Target, type I-E CRISPR-associated protein Cas5/CasD from Actinomycetes (possibly a single domain): MSVLLLRLAGPLQSWGDSSRFTARRTRNEPTKSGVLGLLAAAQGRRRTDPLEDLAALSFGVRIDQRGRIERDFHTAIRRIEGKRPEPMPLSTRYYLTDALFLVGLSGDGSLLEALHESLLEPAFPLYLGRRSCVPLEPLSLGVDHDIADVESALRAKEWQAAEWYRRQQSREVHLELVLDAHEEAVRETFVETQRDVPRSFDPEHREYGWRSVVRPDPLVVDNPLGRSGADFMAVHGGG

Starting nanobody, numbered sequentially along the chain: QVQLQESGGGLVQPGGSLRLSCAASGTISNLFSIGWYRQAPGKERELVASIFGYRHIKYAESVEGRFTISRDNVKNTLYLQMNSLKPEDTAMYYCRDYGSNSWGQGTQVTVSS

Predicted complex (target, then binder):
Amino acid sequence: MSVLLLRLAGPLQSWGDSSRFTARRTRNEPTKSGVLGLLAAAQGRRRTDPLEDLAALSFGVRIDQRGRIERDFHTAIRRIEGKRPEPMPLSTRYYLTDALFLVGLSGDGSLLEALHESLLEPAFPLYLGRRSCVPLEPLSLGVDHDIADVESALRAKEWQAAEWYRRQQSREVHLELVLDAHEEAVRETFVETQRDVPRSFDPEHREYGWRSVVRPDPLVVDNPLGRSGADFMAVHGGG
Amino acid sequence: QVQLQESGGGLVQPGGSLRLSCAASGTISNLFSIGWYRQAPGKERELVASIFGYRHIKYAESVEGRFTISRDNVKNTLYLQMNSLKPEDTAMYYCRDYGSNSWGQGTQVTVSS
């Protein structure tokens, strides 16, 4: 069992449409379908190509730098004879600004090495969601062949947040983990479900399955650059 | 579910050639991430060659330059062309589909004089 780590960093990211059934919950972490779509693009997969090998990978996220959800409006000028022009929004899009996530994928080591190599020389341009969301390098942190699982890999990796972000955080930081659940864990812990296991990216027949998700105890990190406890509420309340 | 059937094994002299085939049937249409493994008596199963997607092909060092993996998506068949065979290549050869994590029953390759 091996683990591929990805570093999803950039000024803008977009993971799913928050206006749907889960829209009232935060959309501040990558979806499995979004990340597997990134990998499929790196490999040059067409939208009708098989996805079962990717979908079988175990998936986990660590939130290293919490982004802020921002809206982007496109407007048009409505002109009515005899009236002042007025803007009309054409569309609304949601983005995470300045987010940084670690993503762990576990499975067959040879498959993961092929995915790592594809990310170094991608067949198609890579985006963190929409085309405006260009990833910062490095995107792939490589494959670890000597680690037990995704959770272990995410807990072992050093905190990736930029210095400016760390200065805004408390002296003790809790890095959230969002992991695929094992069957036994589903029986013993509070479990969410998410509909983001891709079965088809075909525009004429998009299909997604469900996965169970757990949020275990966070990774606790000492932050020597951090602020006093009085500023801690601003980070959580503003999130 | 994918069902995999290997064929083309046999007895061959050192320096000879064999072509293994792995036919896929069932609900899966294209063999997209698939590979060949082998297991010699008393040894663990090891990767021989694999294809991941369109262009990522990996070979074990011991077979690089002698073996060629290829795929025919029309026939849903994976091939392993084995040239310059050595006694060390004697093993049961298995194909694997990574998507379904399915294995074939294997085909025996024996290299001896």

All structures and changes in binding described here come from computation, not measurement.

## Mutant 1

F32L + F52H is superior to the starting design by the score and becomes the current lead. In the binder's CDR1, Leu32 keeps phenylalanine's contacts with target Arg45, Asp49 and Pro50. In CDR2, His52 still lies against target Ser110, Leu111 and Ala114, and adds hydrogen bonds to Ser110 and the Leu111 backbone. These bonds, which phenylalanine's ring cannot make, may explain the gain, but neither swap is tested alone.

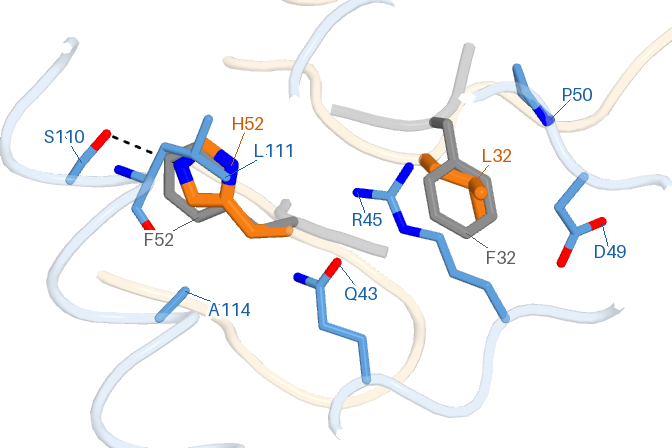
F32L and F52H near target Arg45, Pro50, Ser110 and Leu111, with old side chains gray, new ones orange and target residues blue. Each close-up shows one of several predicted models, with close polar atoms joined by dashes; the description keeps to bonds found in a majority of the models.

## Mutant 2

By the score, S50F + R96S is inferior to the current lead. Binder Arg96 gives up its salt bridge to target Asp108, and position 50 loses a faint contact with target Ser110. New packing of binder Tyr98 against target Asp53 and Leu111 apparently fails to compensate.

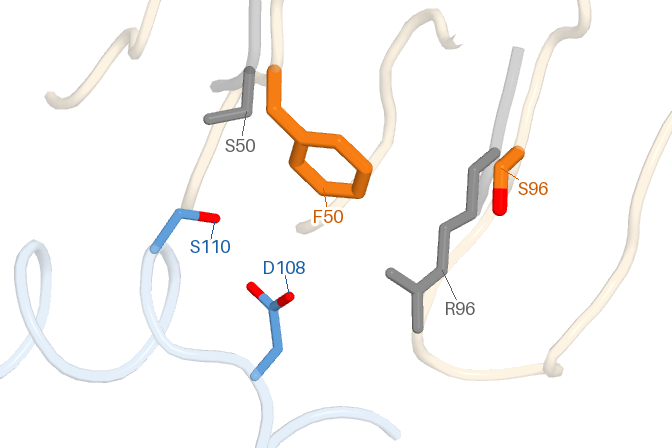
S50F and R96S with target Asp108 and Ser110.

## Mutant 3

L32G + Y98F scores as far inferior, and the complex cannot be modelled reliably. Glycine removes the binder side chain resting on target Arg45, Asp49 and Pro50. Binder Tyr98 lies against target Asp108 and hydrogen-bonds to Ser110 in the current lead, and phenylalanine lacks its hydroxyl. Either loss could matter.

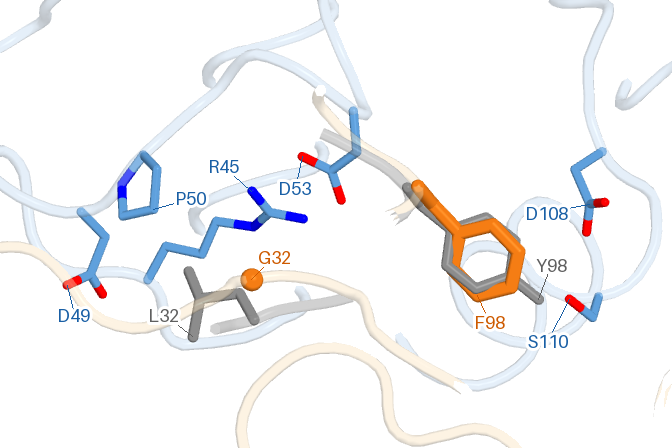
L32G and Y98F overlaid on the earlier pose, near target Arg45, Pro50, Asp108 and Ser110.

## Mutant 4

The score rates S50K + R96A far inferior. No dependable binding mode emerges, but alanine cannot keep the binder's salt bridge to target Asp108, and a long lysine may fit poorly where serine only grazes target Ser110.

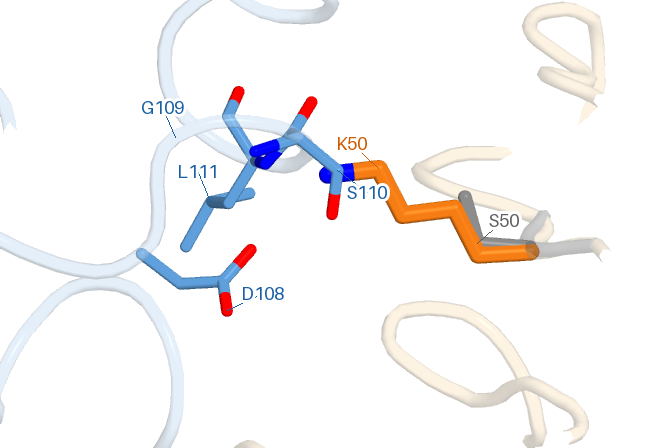
S50K overlaid on the earlier pose, beside target Asp108, Ser110 and Leu111.

## Mutant 5

L32V + Y98L is far inferior by the score, with the binder's placement uncertain. The shorter valine may cover target Arg45, Asp49 and Pro50 less well, while leucine removes the binder's ring and hydroxyl beside target Asp108 and Ser110.

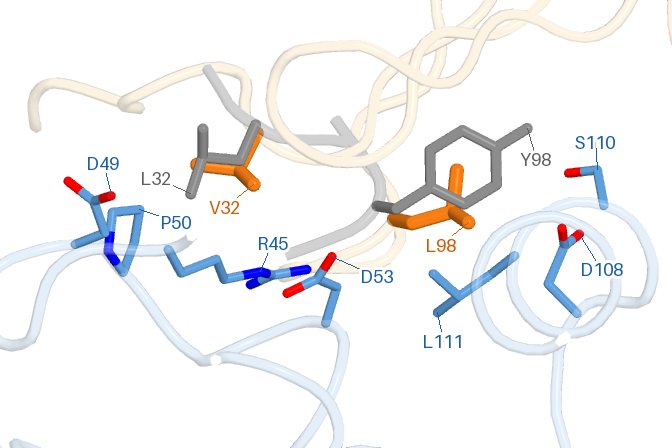
L32V and Y98L with target Arg45, Pro50, Asp108 and Ser110.

## Mutant 6

Alone, Y98R scores as far inferior. Arginine might seem a natural partner for target Asp108, yet no reliable complex results. This spot probably suits tyrosine's flat ring better than a second positive charge near binder Arg96.

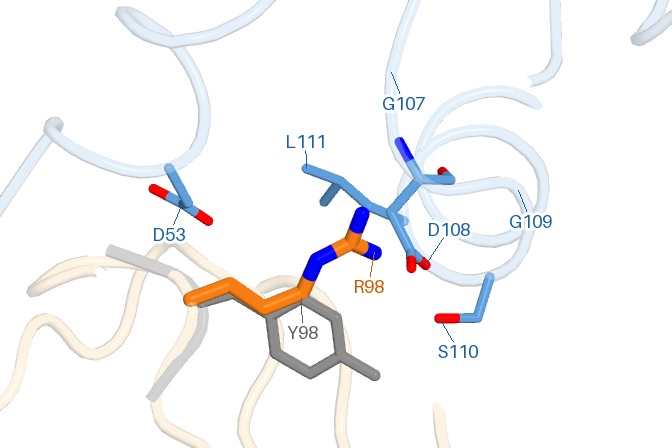
Y98R overlaid on the earlier pose, near target Asp53, Asp108 and Ser110.

## Mutant 7

With S29N + G99P, the score is far inferior and the binding geometry unresolved. Binder Ser29 only brushes target Pro50, as binder Gly99 does target Glu52 and Asp53, so lost contacts explain little. Proline might distort CDR3, though its effect is not isolated.

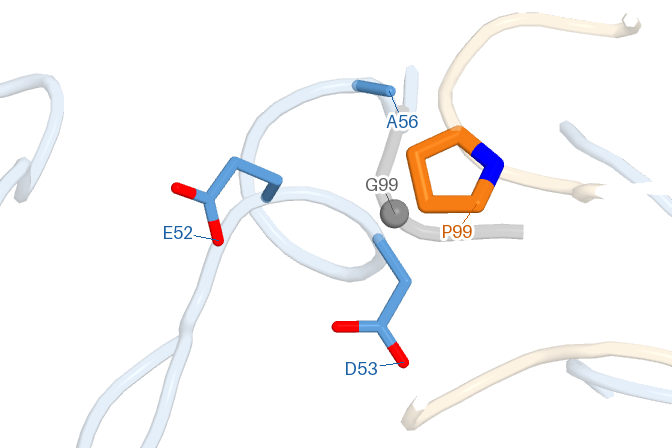
G99P beside target Glu52, Asp53 and Ala56.

## Mutant 8

Y54M + R96L comes out far inferior by the score and yields no trustworthy pose. In the current lead, binder Tyr54 rests on target Gly44 and hydrogen-bonds to Asp49, while binder Arg96 pairs with target Asp108. Nonpolar replacements would forfeit both polar links, a plausible cause.

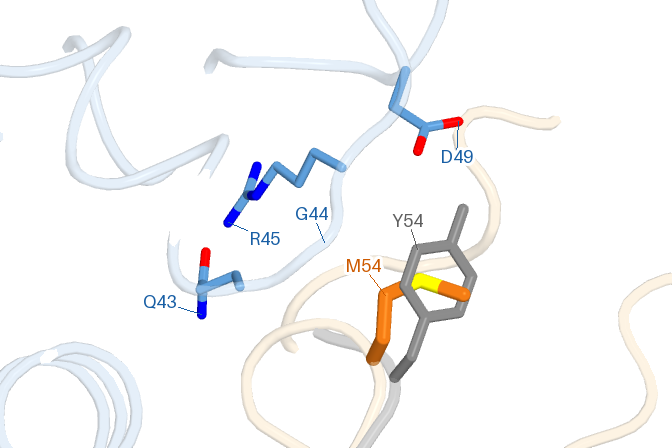
Y54M overlaid on the earlier pose, near target Gly44 and Asp49.

## Mutant 9

I28T + S29T is superior by the score, and both swaps join the current lead. Binder position 28 has no stable target contact before or after, and position 29 still only grazes target Pro50. The contacts do not explain this gain.

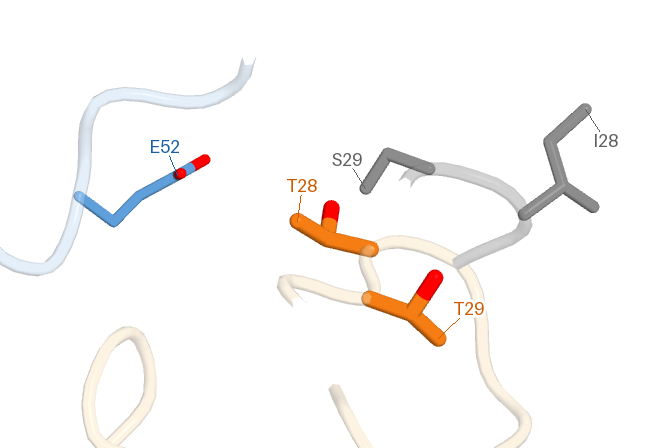
I28T and S29T near target Glu52, with the old binder overlaid on the new pose.

## Mutant 10

By the score, L32D + S50V is far inferior, leaving no credible pose. Aspartate would replace the binder's nonpolar packing with a negative charge near target Asp49, which may outweigh any attraction to target Arg45. Valine also removes a hydroxyl near target Ser110 and could contribute.

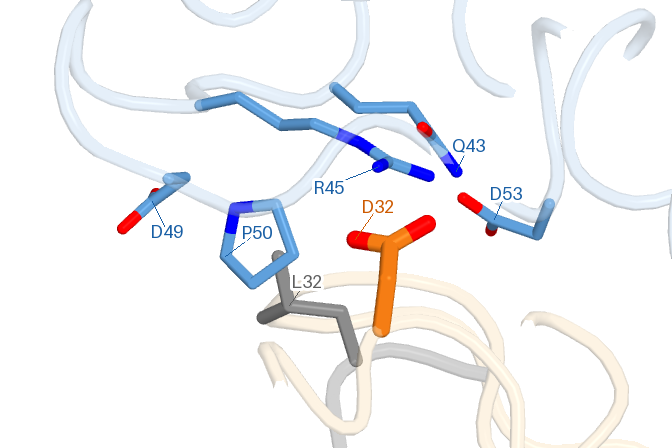
L32D overlaid on the earlier pose, among target Arg45, Asp49, Pro50 and Asp53.

## Mutant 11

The single swap G99I scores as superior and enters the current lead. Where glycine hardly reaches the target, binder Ile99 sits against target Pro50, Glu52 and Asp53. Even acidic residues have carbon atoms to pack against, and this added contact probably outweighs the packing that binder Ser33 loses with target Asp53.

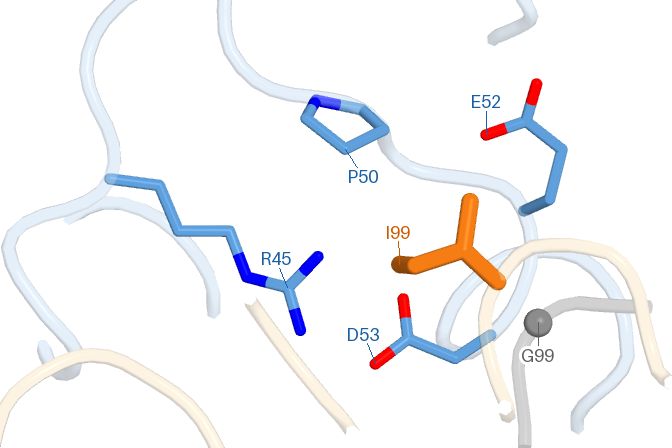
G99I with target Pro50, Glu52 and Asp53.

## Mutant 12

Y54R is far inferior by the score, and the binder cannot be placed with confidence. Binder Tyr54 lies on target Gly44 and Asp49 and hydrogen-bonds to Arg46 and Asp49. A flexible arginine probably cannot copy that fit, and target Arg45 and Arg46 may repel it.

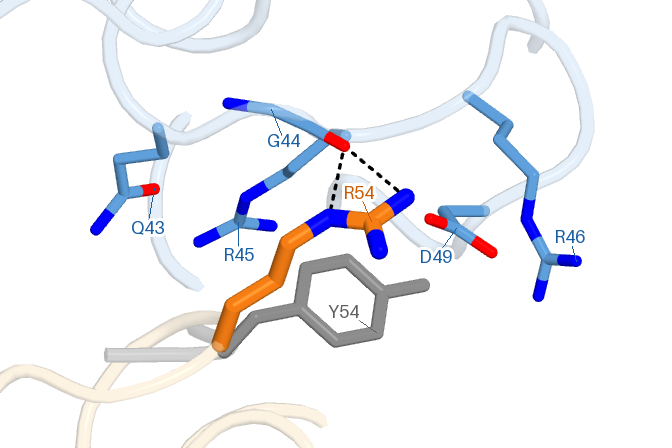
Y54R beside target Gly44, Arg45, Arg46 and Asp49.

## Mutant 13

The score for S33T + G53W is far inferior, with no settled pose. Threonine's extra methyl could disturb binder Ser33's hydrogen bond to target Asp53. Tryptophan may also lack room where binder Gly53 skims target Gln43.

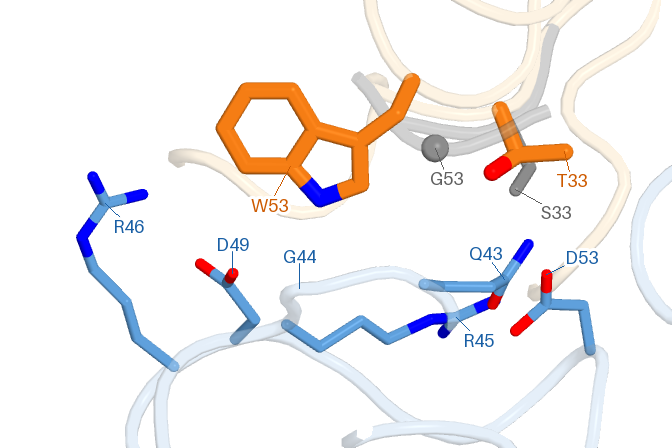
S33T and G53W overlaid on the earlier pose, near target Gln43 and Asp53.

## Mutant 14

N30G + K58D scores as inferior to the current lead. Binder Lys58 forms a salt bridge with target Glu117, whereas the short, negative aspartate makes no lasting contact. That is a likely cost, although the binder also loses Asn30's light contact with target Asp49 and Pro50.

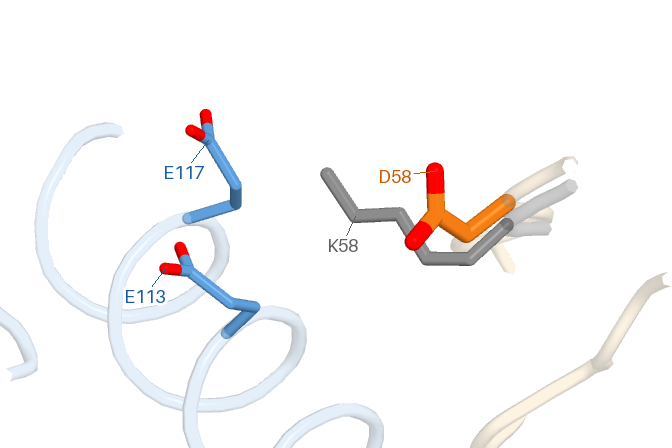
K58D with target Glu113 and Glu117.

## Mutant 15

By the score, H52Y + Y98K proves far inferior. Binder Tyr52 keeps the packing on target Ser110, Leu111 and Ala114 but loses histidine's hydrogen bonds. Binder Lys98 gains a salt bridge to target Asp108, while binder Arg96 loses its own and binder Tyr37 loses its hydrogen bond there. The new charge pair seems to displace existing ones' hold on that aspartate, though either swap could drive the decline.

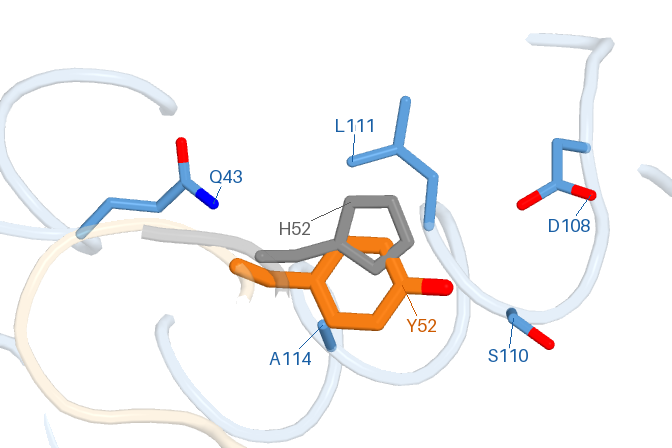
H52Y beside target Ser110, Leu111 and Ala114.

## Mutant 16

G53L + H56N receives a far inferior score and no dependable pose. Leucine may crowd target Gln43. Asparagine lacks the ring of binder His56, which lies along the target helix at Ala114, Glu117 and Ser118 and hydrogen-bonds to Ser118.

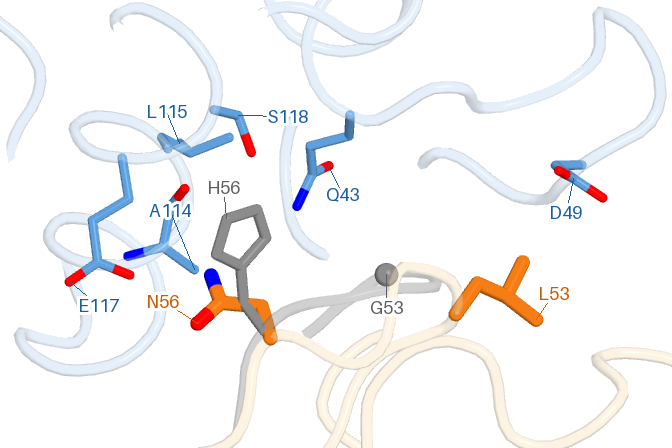
G53L and H56N overlaid on the earlier pose, near target Gln43, Ala114, Glu117 and Ser118.

## Mutant 17

On its own, S33D is far inferior by the score. Binder Asp33 gains a salt bridge to target Arg45, but trades serine's hydrogen bond with target Asp53 for a close approach of like charges. Binder His52 also loses its bond to the backbone of target Leu111. Repulsion and lost bonds probably outweigh the new bridge.

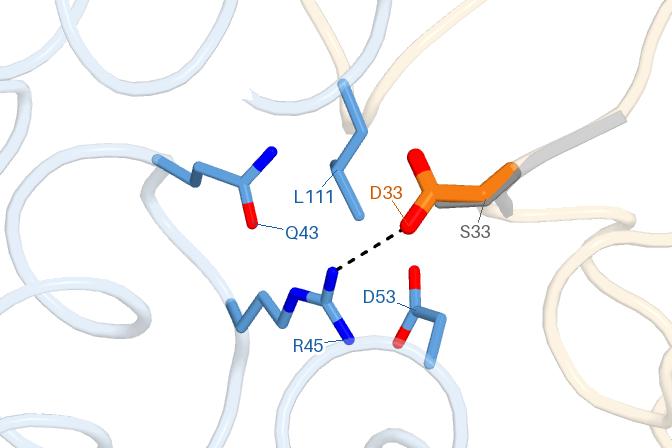
S33D with target Arg45, Asp53 and Leu111.

## What the predictions favor

The best design is mutant 11, which carries I28T + S29T + F32L + F52H + G99I. It is far superior to the start by the score, and its interface is predicted with confidence.

Final sequence: QVQLQESGGGLVQPGGSLRLSCAASGTTTNLLSIGWYRQAPGKERELVASIHGYRHIKYAESVEGRFTISRDNVKNTLYLQMNSLKPEDTAMYYCRDYISNSWGQGTQVTVSS

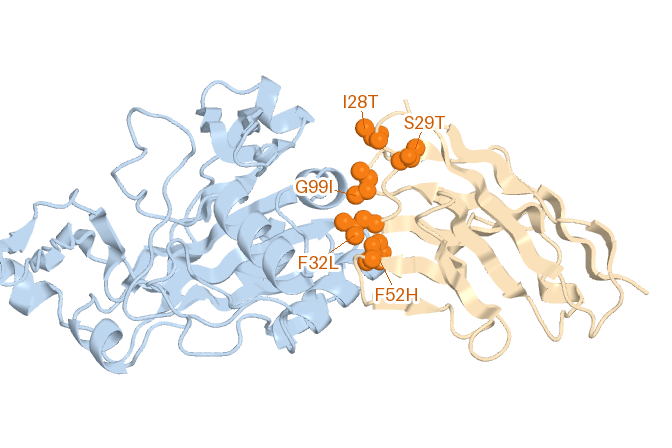
The whole final complex, with the target pale blue, the binder pale orange and side chains that differ from the start as orange spheres.

Along the target stretch from Gly44 to Asp53, the predictions favor uncharged binder side chains despite the charged surface. Leu32 and Ile99 supply nonpolar packing, Ser33 offers a small hydrogen-bonding group, and Tyr54 both packs and hydrogen-bonds.

From target Asp108 to Ser118, they favor polar rings and well-placed positive charges. Binder His52 and His56 pack and hydrogen-bond along the helix, binder Lys58 pairs with target Glu117, and binder Arg96, Tyr37 and Tyr98 gather around target Asp108. Binder Arg55, never varied, bonds to the backbone of target Ala42 and Glu121.

Single swaps argue most clearly against aspartate at binder position 33 and arginine at 54 or 98, so a nearby opposite charge is not enough to justify a charged side chain. Paired swaps suggest, less firmly, avoiding the loss of binder Arg96 or Lys58, a smaller or acidic residue at 32, bulk at 53 and proline at 99.